The binder covers a mostly helical surface of a bacterial addiction module toxin of the RelE/StbE family, where a hydrophobic patch is bordered by basic and acidic side chains.

Target sequence: MDSYQISWKASAKKELRKIQPQIIPKIIEVVESLAADPYPNGCKKMAGMSSTYRIRKGKYRIIYSVLKNALIIEIIRVGHRQNIYE

Starting minibinder, 94 residues: HKESEEEKGDRLFAEARRYAIASLTLFKLEKNIPDKKEKREALKLGYTFAKKSKKTLKELAREAGASREVMRLGRRLFRFVLRLMRRIRRVLRQ

Folding the sequences together gives this model.
Amino acid sequence: MDSYQISWKASAKKELRKIQPQIIPKIIEVVESLAADPYPNGCKKMAGMSSTYRIRKGKYRIIYSVLKNALIIEIIRVGHRQNIYE
Amino acid sequence: HKESEEEKGDRLFAEARRYAIASLTLFKLEKNIPDKKEKREALKLGYTFAKKSKKTLKELAREAGASREVMRLGRRLFRFVLRLMRRIRRVLRQ
């Protein structure tokens, strides 16, 4: 079974720690599921960005890139949807 | 439509597993952070999730209607969570 490794940008790690504690496990669950399924139903490709996608969990969005040749998924941003355009 | 006792057992196990995975993830991600303040904050947060997993598993253990398989998986997860809590504490003391 091919599985991607999850890598977190430093900024995404900091954003994760600022999320309400009761939400953090749900975000992590979504992120960990990407290792086996990098393109789950509901993911959307980000316009104008190479191999970069977003997926939602409730009011939160996760932005990630898929580095297919290295089998790496890089978590770029995690945050409340209202804050992601800032 | 009330949740059955078996469904409650399944839900409690899933919740406990979610907390345990979150705790382990933070432990792995932050174990080698050079900034000591950020490292300690991440480890304390992960410890809090492990405690929530432990609490949820204690609730599961009292659930009379949980399936035999869920109870067995719950006991295995409980032992893992206790070991994870000990590992986190050890790093926090350093």
């Amino acid at each position: 079974m091919d599985s991607y490794q999850i890598s977190w940008k430093a900024s995404a790690k900091k954003e994760l720690r600022k999320i309400q504690p009761q939400i953090i496990p749900k975000i992590i669950e979504v992120v960990e599921s990407l290792a086996a399924d990098p393109y789950p139903n509901g993911c959307k490709k980000m316009a104008g960005m190479s191999s970069t996608y977003r997926i939602r969990k409730g009011k939160y969005r996760i932005i990630y890139s898929v580095l297919k040749n290295a089998l790496i998924i890089e978590i770029i941003r995690v945050g409340h949807r209202q804050n992601i355009y800032e | 439509h009330k949740e059955s006792e078996e469904e409650k057992g399944d839900r409690l196990f899933a919740e406990a597993r979610r907390y345990a995975i979150a705790s382990l993830t933070l432990f792995k991600l932050e174990k080698n952070i050079p900034d000591k303040k950020e490292k300690r904050e991440a480890l304390k947060l992960g410890y809090t999730f492990a405690k929530k997993s432990k609490k949820t598993l204690k609730e599961l253990a009292r659930e009379a209607g949980a399936s035999r398989e869920v109870m067995r998986l719950g006991r295995r997860l409980f032992r893992f969570v206790l070991r994870l809590m000990r590992r986190i504490r050890r790093v926090l003391r350093q």

All structures and outcomes here are computed rather than measured, so real binding may differ. Each round makes one substitution in the binder and compares it with the running best, initially the starting design.

Problem: E30, on the binder's first helix, forms a salt bridge with target R17. What does E30W do?

Solution: It is predicted to bind far better and becomes the running best. Tryptophan lies against target L16 and R17 and hydrogen-bonds to the backbone of K13, while binder L26 gains contact with target L16, I24 and I28. The added packing probably outweighs the lost salt bridge.

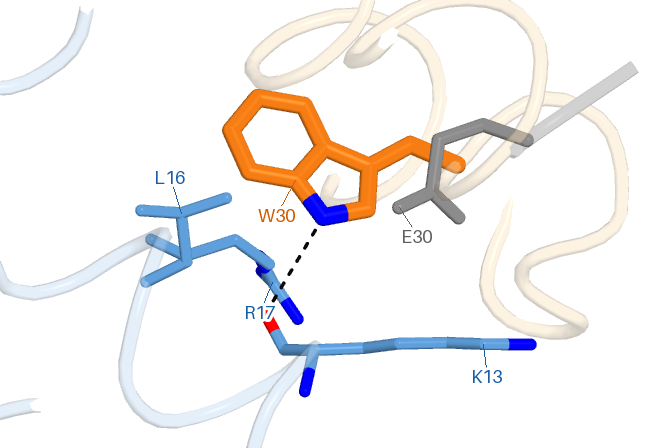
E30W, with the old side chain gray, the new one orange, and target K13, L16 and R17 blue. In every panel, a dashed line is a polar contact in that particular model; the text counts only contacts that most of the models share.

Problem: E38, on the binder's second helix, pairs with target R17. How does E38R fare?

Solution: The substitution is computed to be unfavorable and is dropped. Arginine rests against target R17, and binder L26 loses its new contacts. Replacing attraction with repulsion is the likely cost.

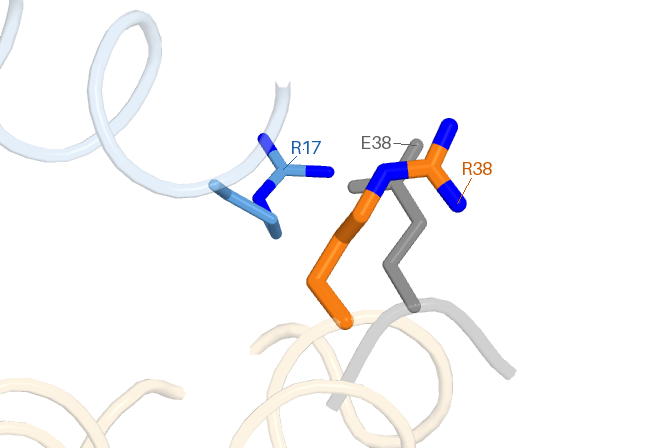
E38R beside target R17.

Problem: Binder T25, on the first helix, sits against target I28. What follows from T25R?

Solution: This variant is expected to be a far weaker binder. Arginine keeps the I28 contact and forms a salt bridge with target E32, but the binder shifts position, suggesting too little room for a long side chain.

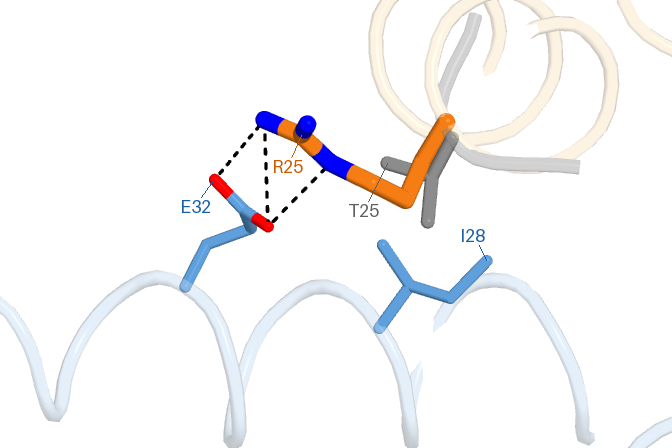
T25R with target I28 and E32.

Problem: Binder I21, on the first helix, only grazes target I28 and E32. What about I21R?

Solution: It is predicted to be tolerated, without a gain, and is not kept. Arginine makes a salt bridge with target E32, to which binder T25 now hydrogen-bonds. Competition from water may limit the value of these polar contacts.

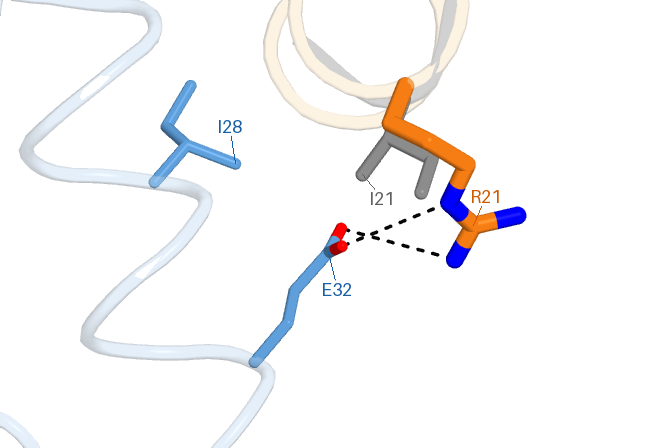
I21R with target I28 and E32.

Problem: Binder L29, on the first helix, contacts target W8 and K13. Does L29W change anything?

Solution: Predicted binding is about the same, so leucine stays. Tryptophan also reaches target L16, and binder E38 pairs with target K14, but binder L26 loses its packing. The gains and losses may cancel.

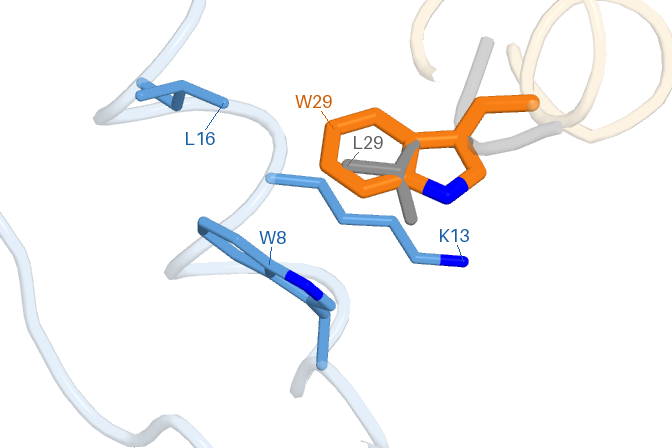
L29W among target W8, K13 and L16.

Problem: Binder R18, on the first helix, lies against target P25 and forms a salt bridge with E29. What does R18H do?

Solution: It is predicted to be severely damaging. The binder can no longer be placed reliably, so its contacts are unknown. Histidine, shorter and mostly neutral, probably cannot replace the charge pair.

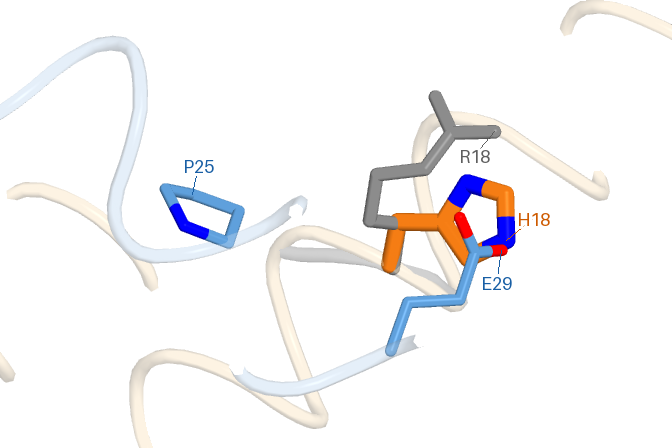
R18H overlaid on the earlier design's pose, with target P25 and E29.

Problem: How does T25S, which removes a methyl group beside target I28, compare?

Solution: The variant is predicted to bind worse. Serine still touches I28 and hydrogen-bonds to target E32, but binder L26 loses contact with I28. Threonine's methyl may support the local packing.

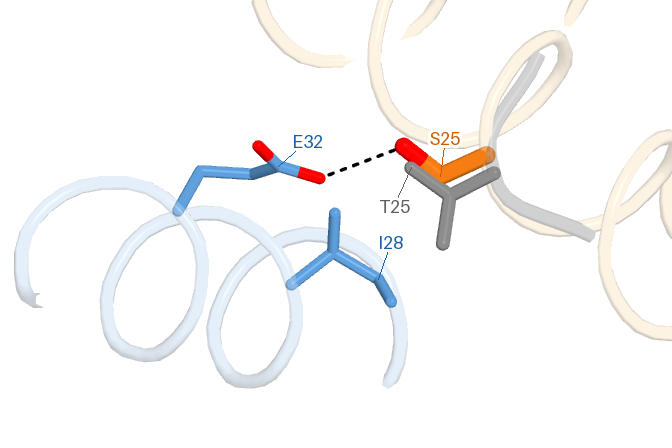
T25S near target I28 and E32.

Problem: Binder E38 has its salt bridge to target R17. What happens with the uncharged aromatic substitution E38Y?

Solution: It is predicted to diminish binding greatly. Tyrosine finds no stable partner, binder W30 loses its hydrogen bond, and binder L26 and I33 part from target L16 and R17, respectively. The acid may help settle this region.

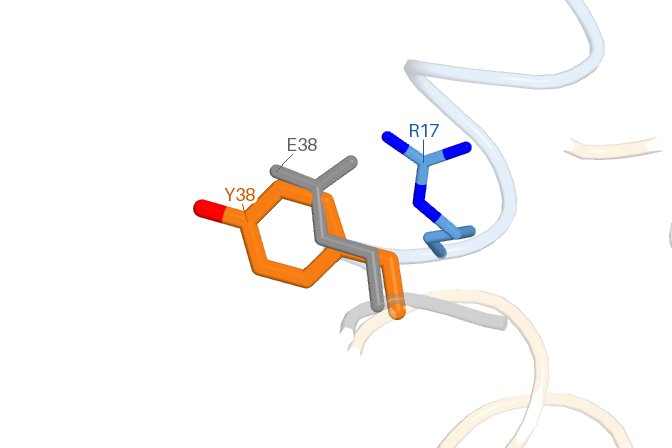
E38Y with target R17.

Problem: Binder I21 makes only marginal contact with target I28 and E32. How does its isomer fare in I21L?

Solution: The change is computed to be favorable and joins W30 in the running best. Leucine packs against both residues, although the salt bridge between binder E38 and target R17 is lost. Branching farther from the backbone probably gives a closer fit.

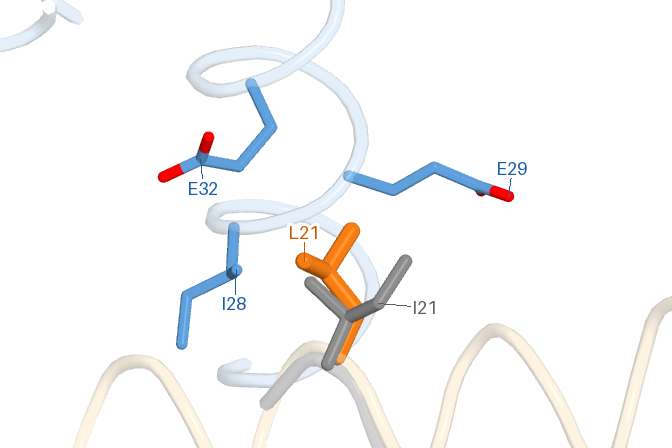
I21L with target I28, E29 and E32.

Problem: What comes of L29F, where the binder's leucine meets target W8 and K13?

Solution: It is computed to be neutral and is not adopted. Phenylalanine keeps both partners. Binder R18, W30 and A42 gain contacts while L26 loses its own, so a larger ring again seems merely to redistribute packing.

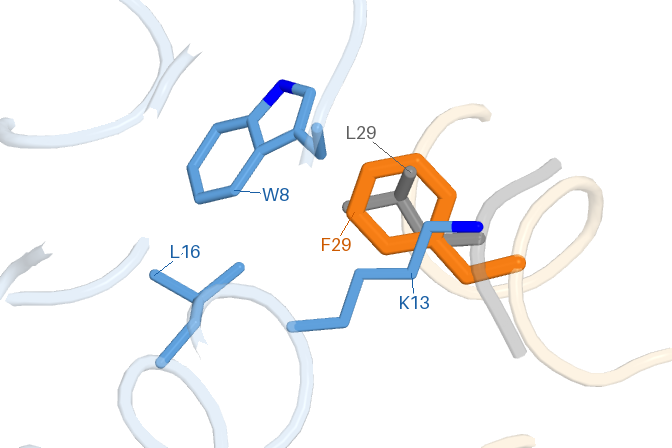
L29F among target W8, K13 and L16.

Problem: Binder T25 rests on target I28. What is the effect of T25Y?

Solution: A much weaker binder is expected. Tyrosine touches I28 and hydrogen-bonds to target W8 and E32, but binder L21 loses its packing, and binder R18 no longer lies against target E29. The ring probably crowds its neighbors away from the target.

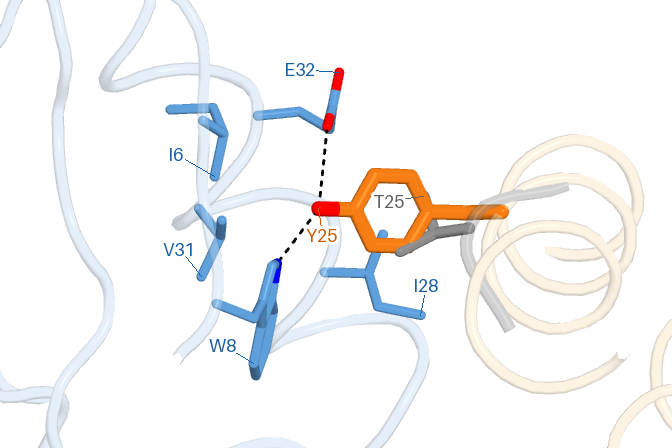
T25Y with target I6, W8, I28, V31 and E32.

Problem: Binder L21 fits against target I28 and E32. How does L21H do?

Solution: It is predicted to bind worse. Histidine only brushes E32. Binder T25 gains a hydrogen bond and binder E38 regains its salt bridge, but these apparently cannot replace leucine's packing.

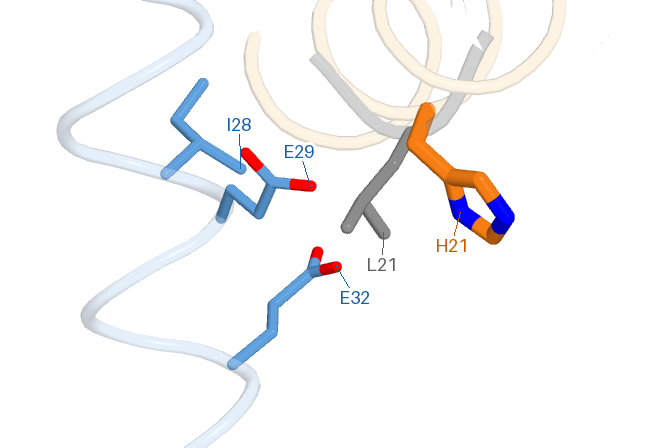
L21H with target I28, E29 and E32.

Problem: In the running best, binder E38 hardly reaches target R17. What does E38K bring?

Solution: The substitution is computed to be highly unfavorable. Lysine lies against R17, and binder L26 loses its contacts. Although binder E41 now pairs with R17, a negative charge at position 38 seems to matter even without a steady salt bridge.

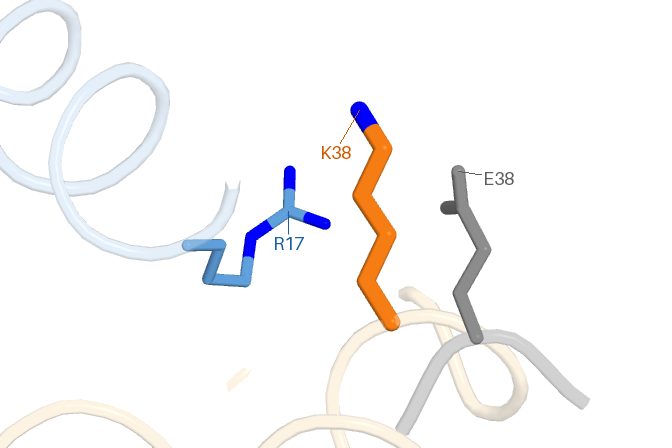
E38K beside target R17.

Problem: Binder F49, on the second helix, covers target P21, I24 and P25. What follows from F49N?

Solution: This is predicted to diminish binding sharply. Asparagine just skims P25, and binder L26 and I33 also lose contacts. A small polar group probably leaves the hydrophobic patch poorly covered.

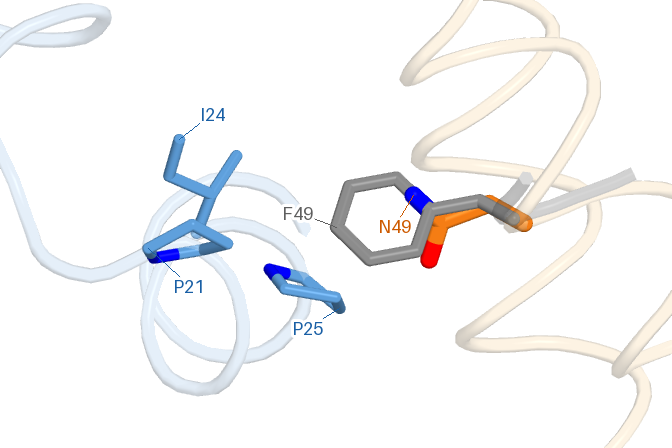
F49N with target P21, I24 and P25.

Problem: Binder R18 touches target P25 and pairs with E29. What does reversing its charge with R18E do?

Solution: Far worse binding is predicted, and no dependable arrangement of the complex emerges. Glutamate presumably forfeits the salt bridge and may repel target E29.

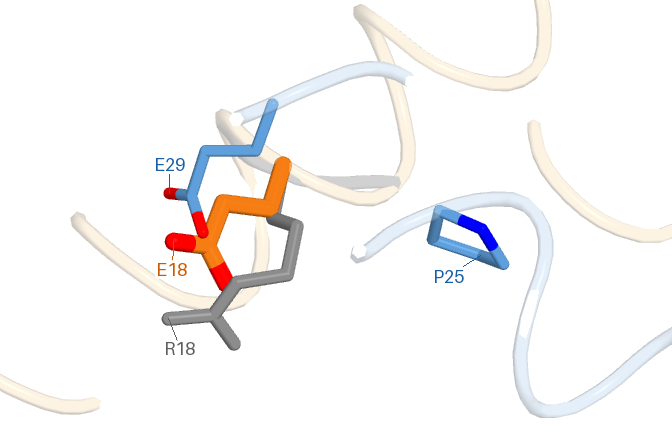
R18E overlaid on the earlier design's pose, with target P25 and E29.

Problem: Binder W30 lies against target L16 and R17. How does W30E fare now that binder L21 is present?

Solution: It is predicted to be very damaging. Glutamate holds no lasting contact and binder L26 loses its packing, although binder E38 pairs with R17 again. This supports a role for the ring in seating the first helix.

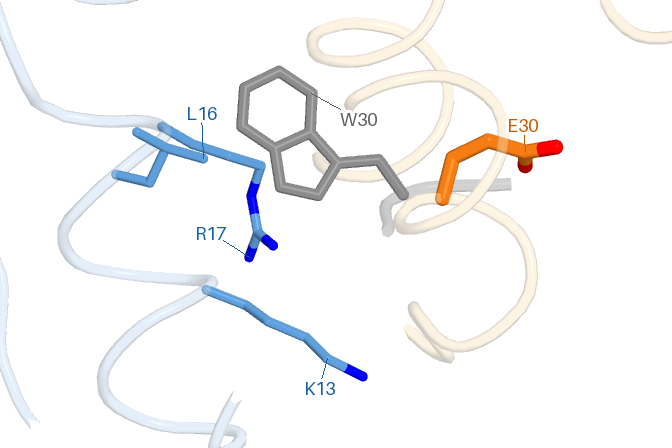
W30E with target K13, L16 and R17.

Problem: R18N puts a neutral amide where the binder's arginine meets target P25 and E29. What results?

Solution: The variant is expected to be a far weaker binder, and its placement is too uncertain to read contacts from. As with histidine and glutamate, losing arginine's reach and positive charge is the likely cause.

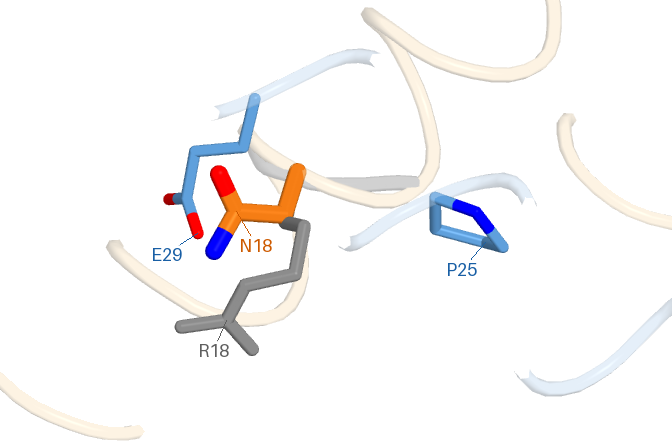
R18N overlaid on the earlier design's pose, with target P25 and E29.

Problem: The ring of binder F49 spans target P21, I24 and P25. How does the aliphatic F49I compare?

Solution: It is predicted to be tolerated but no better, so phenylalanine stays. Isoleucine retains I24 and P25, while binder A22, T25 and A42 gain contacts and L21 loses its own. Hydrophobic bulk appears to matter more here than aromaticity.

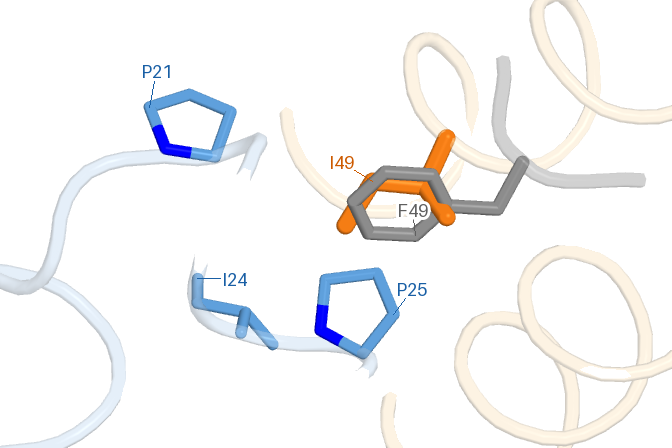
F49I with target P21, I24 and P25.

Problem: I33, in a binder loop, leans on target R17. What does I33D do?

Solution: It is predicted to boost binding and enters the running best. Aspartate forms a salt bridge with target K13, which also gains contact with binder W30 and a hydrogen bond to the backbone of binder L29. Engaging this basic edge probably outweighs some lost packing at binder L21 and L26.

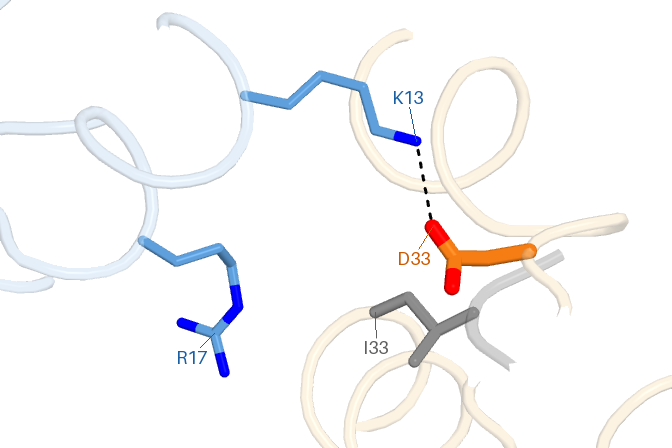
I33D with target K13 and R17.

The best design overall carries I21L+E30W+I33D and is predicted to bind far better than the start, with a confidently modelled interface.

Final sequence: HKESEEEKGDRLFAEARRYALASLTLFKLWKNDPDKKEKREALKLGYTFAKKSKKTLKELAREAGASREVMRLGRRLFRFVLRLMRRIRRVLRQ

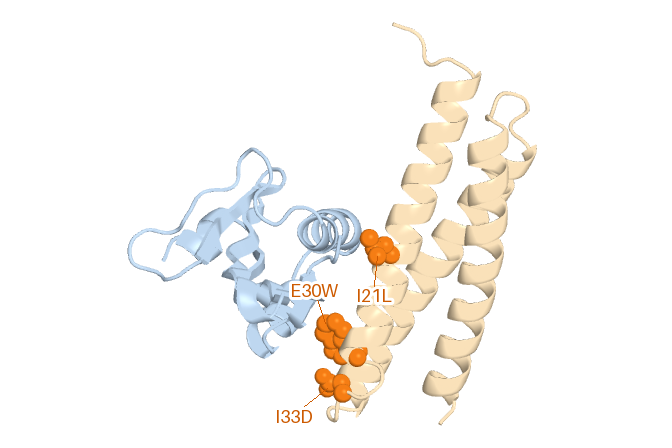
The final complex, with the target pale blue, the binder pale orange and the side chains of I21L+E30W+I33D as orange spheres.

Against this target, the predictions favor hydrophobic coverage bordered by complementary charges. The binder does best with tryptophan at 30 against target K13 and R17, phenylalanine or isoleucine at 49 over target I24 and P25, and leucine at 21 beside target E32. Compact threonine suits position 25 against target I28, while position 29 accepts leucine or an aromatic ring near target W8. The favored charges are arginine at 18 for target E29, aspartate at 33 for target K13, and glutamate at 38 for target R17.

The predictions argue against replacing binder R18, putting a basic residue or tyrosine at 38, and either enlarging or trimming binder T25. They also disfavor histidine at 21, glutamate at 30 and asparagine at 49. An added hydrogen bond or salt bridge is no guarantee of better predicted binding, especially where the new side chain disturbs its neighbors.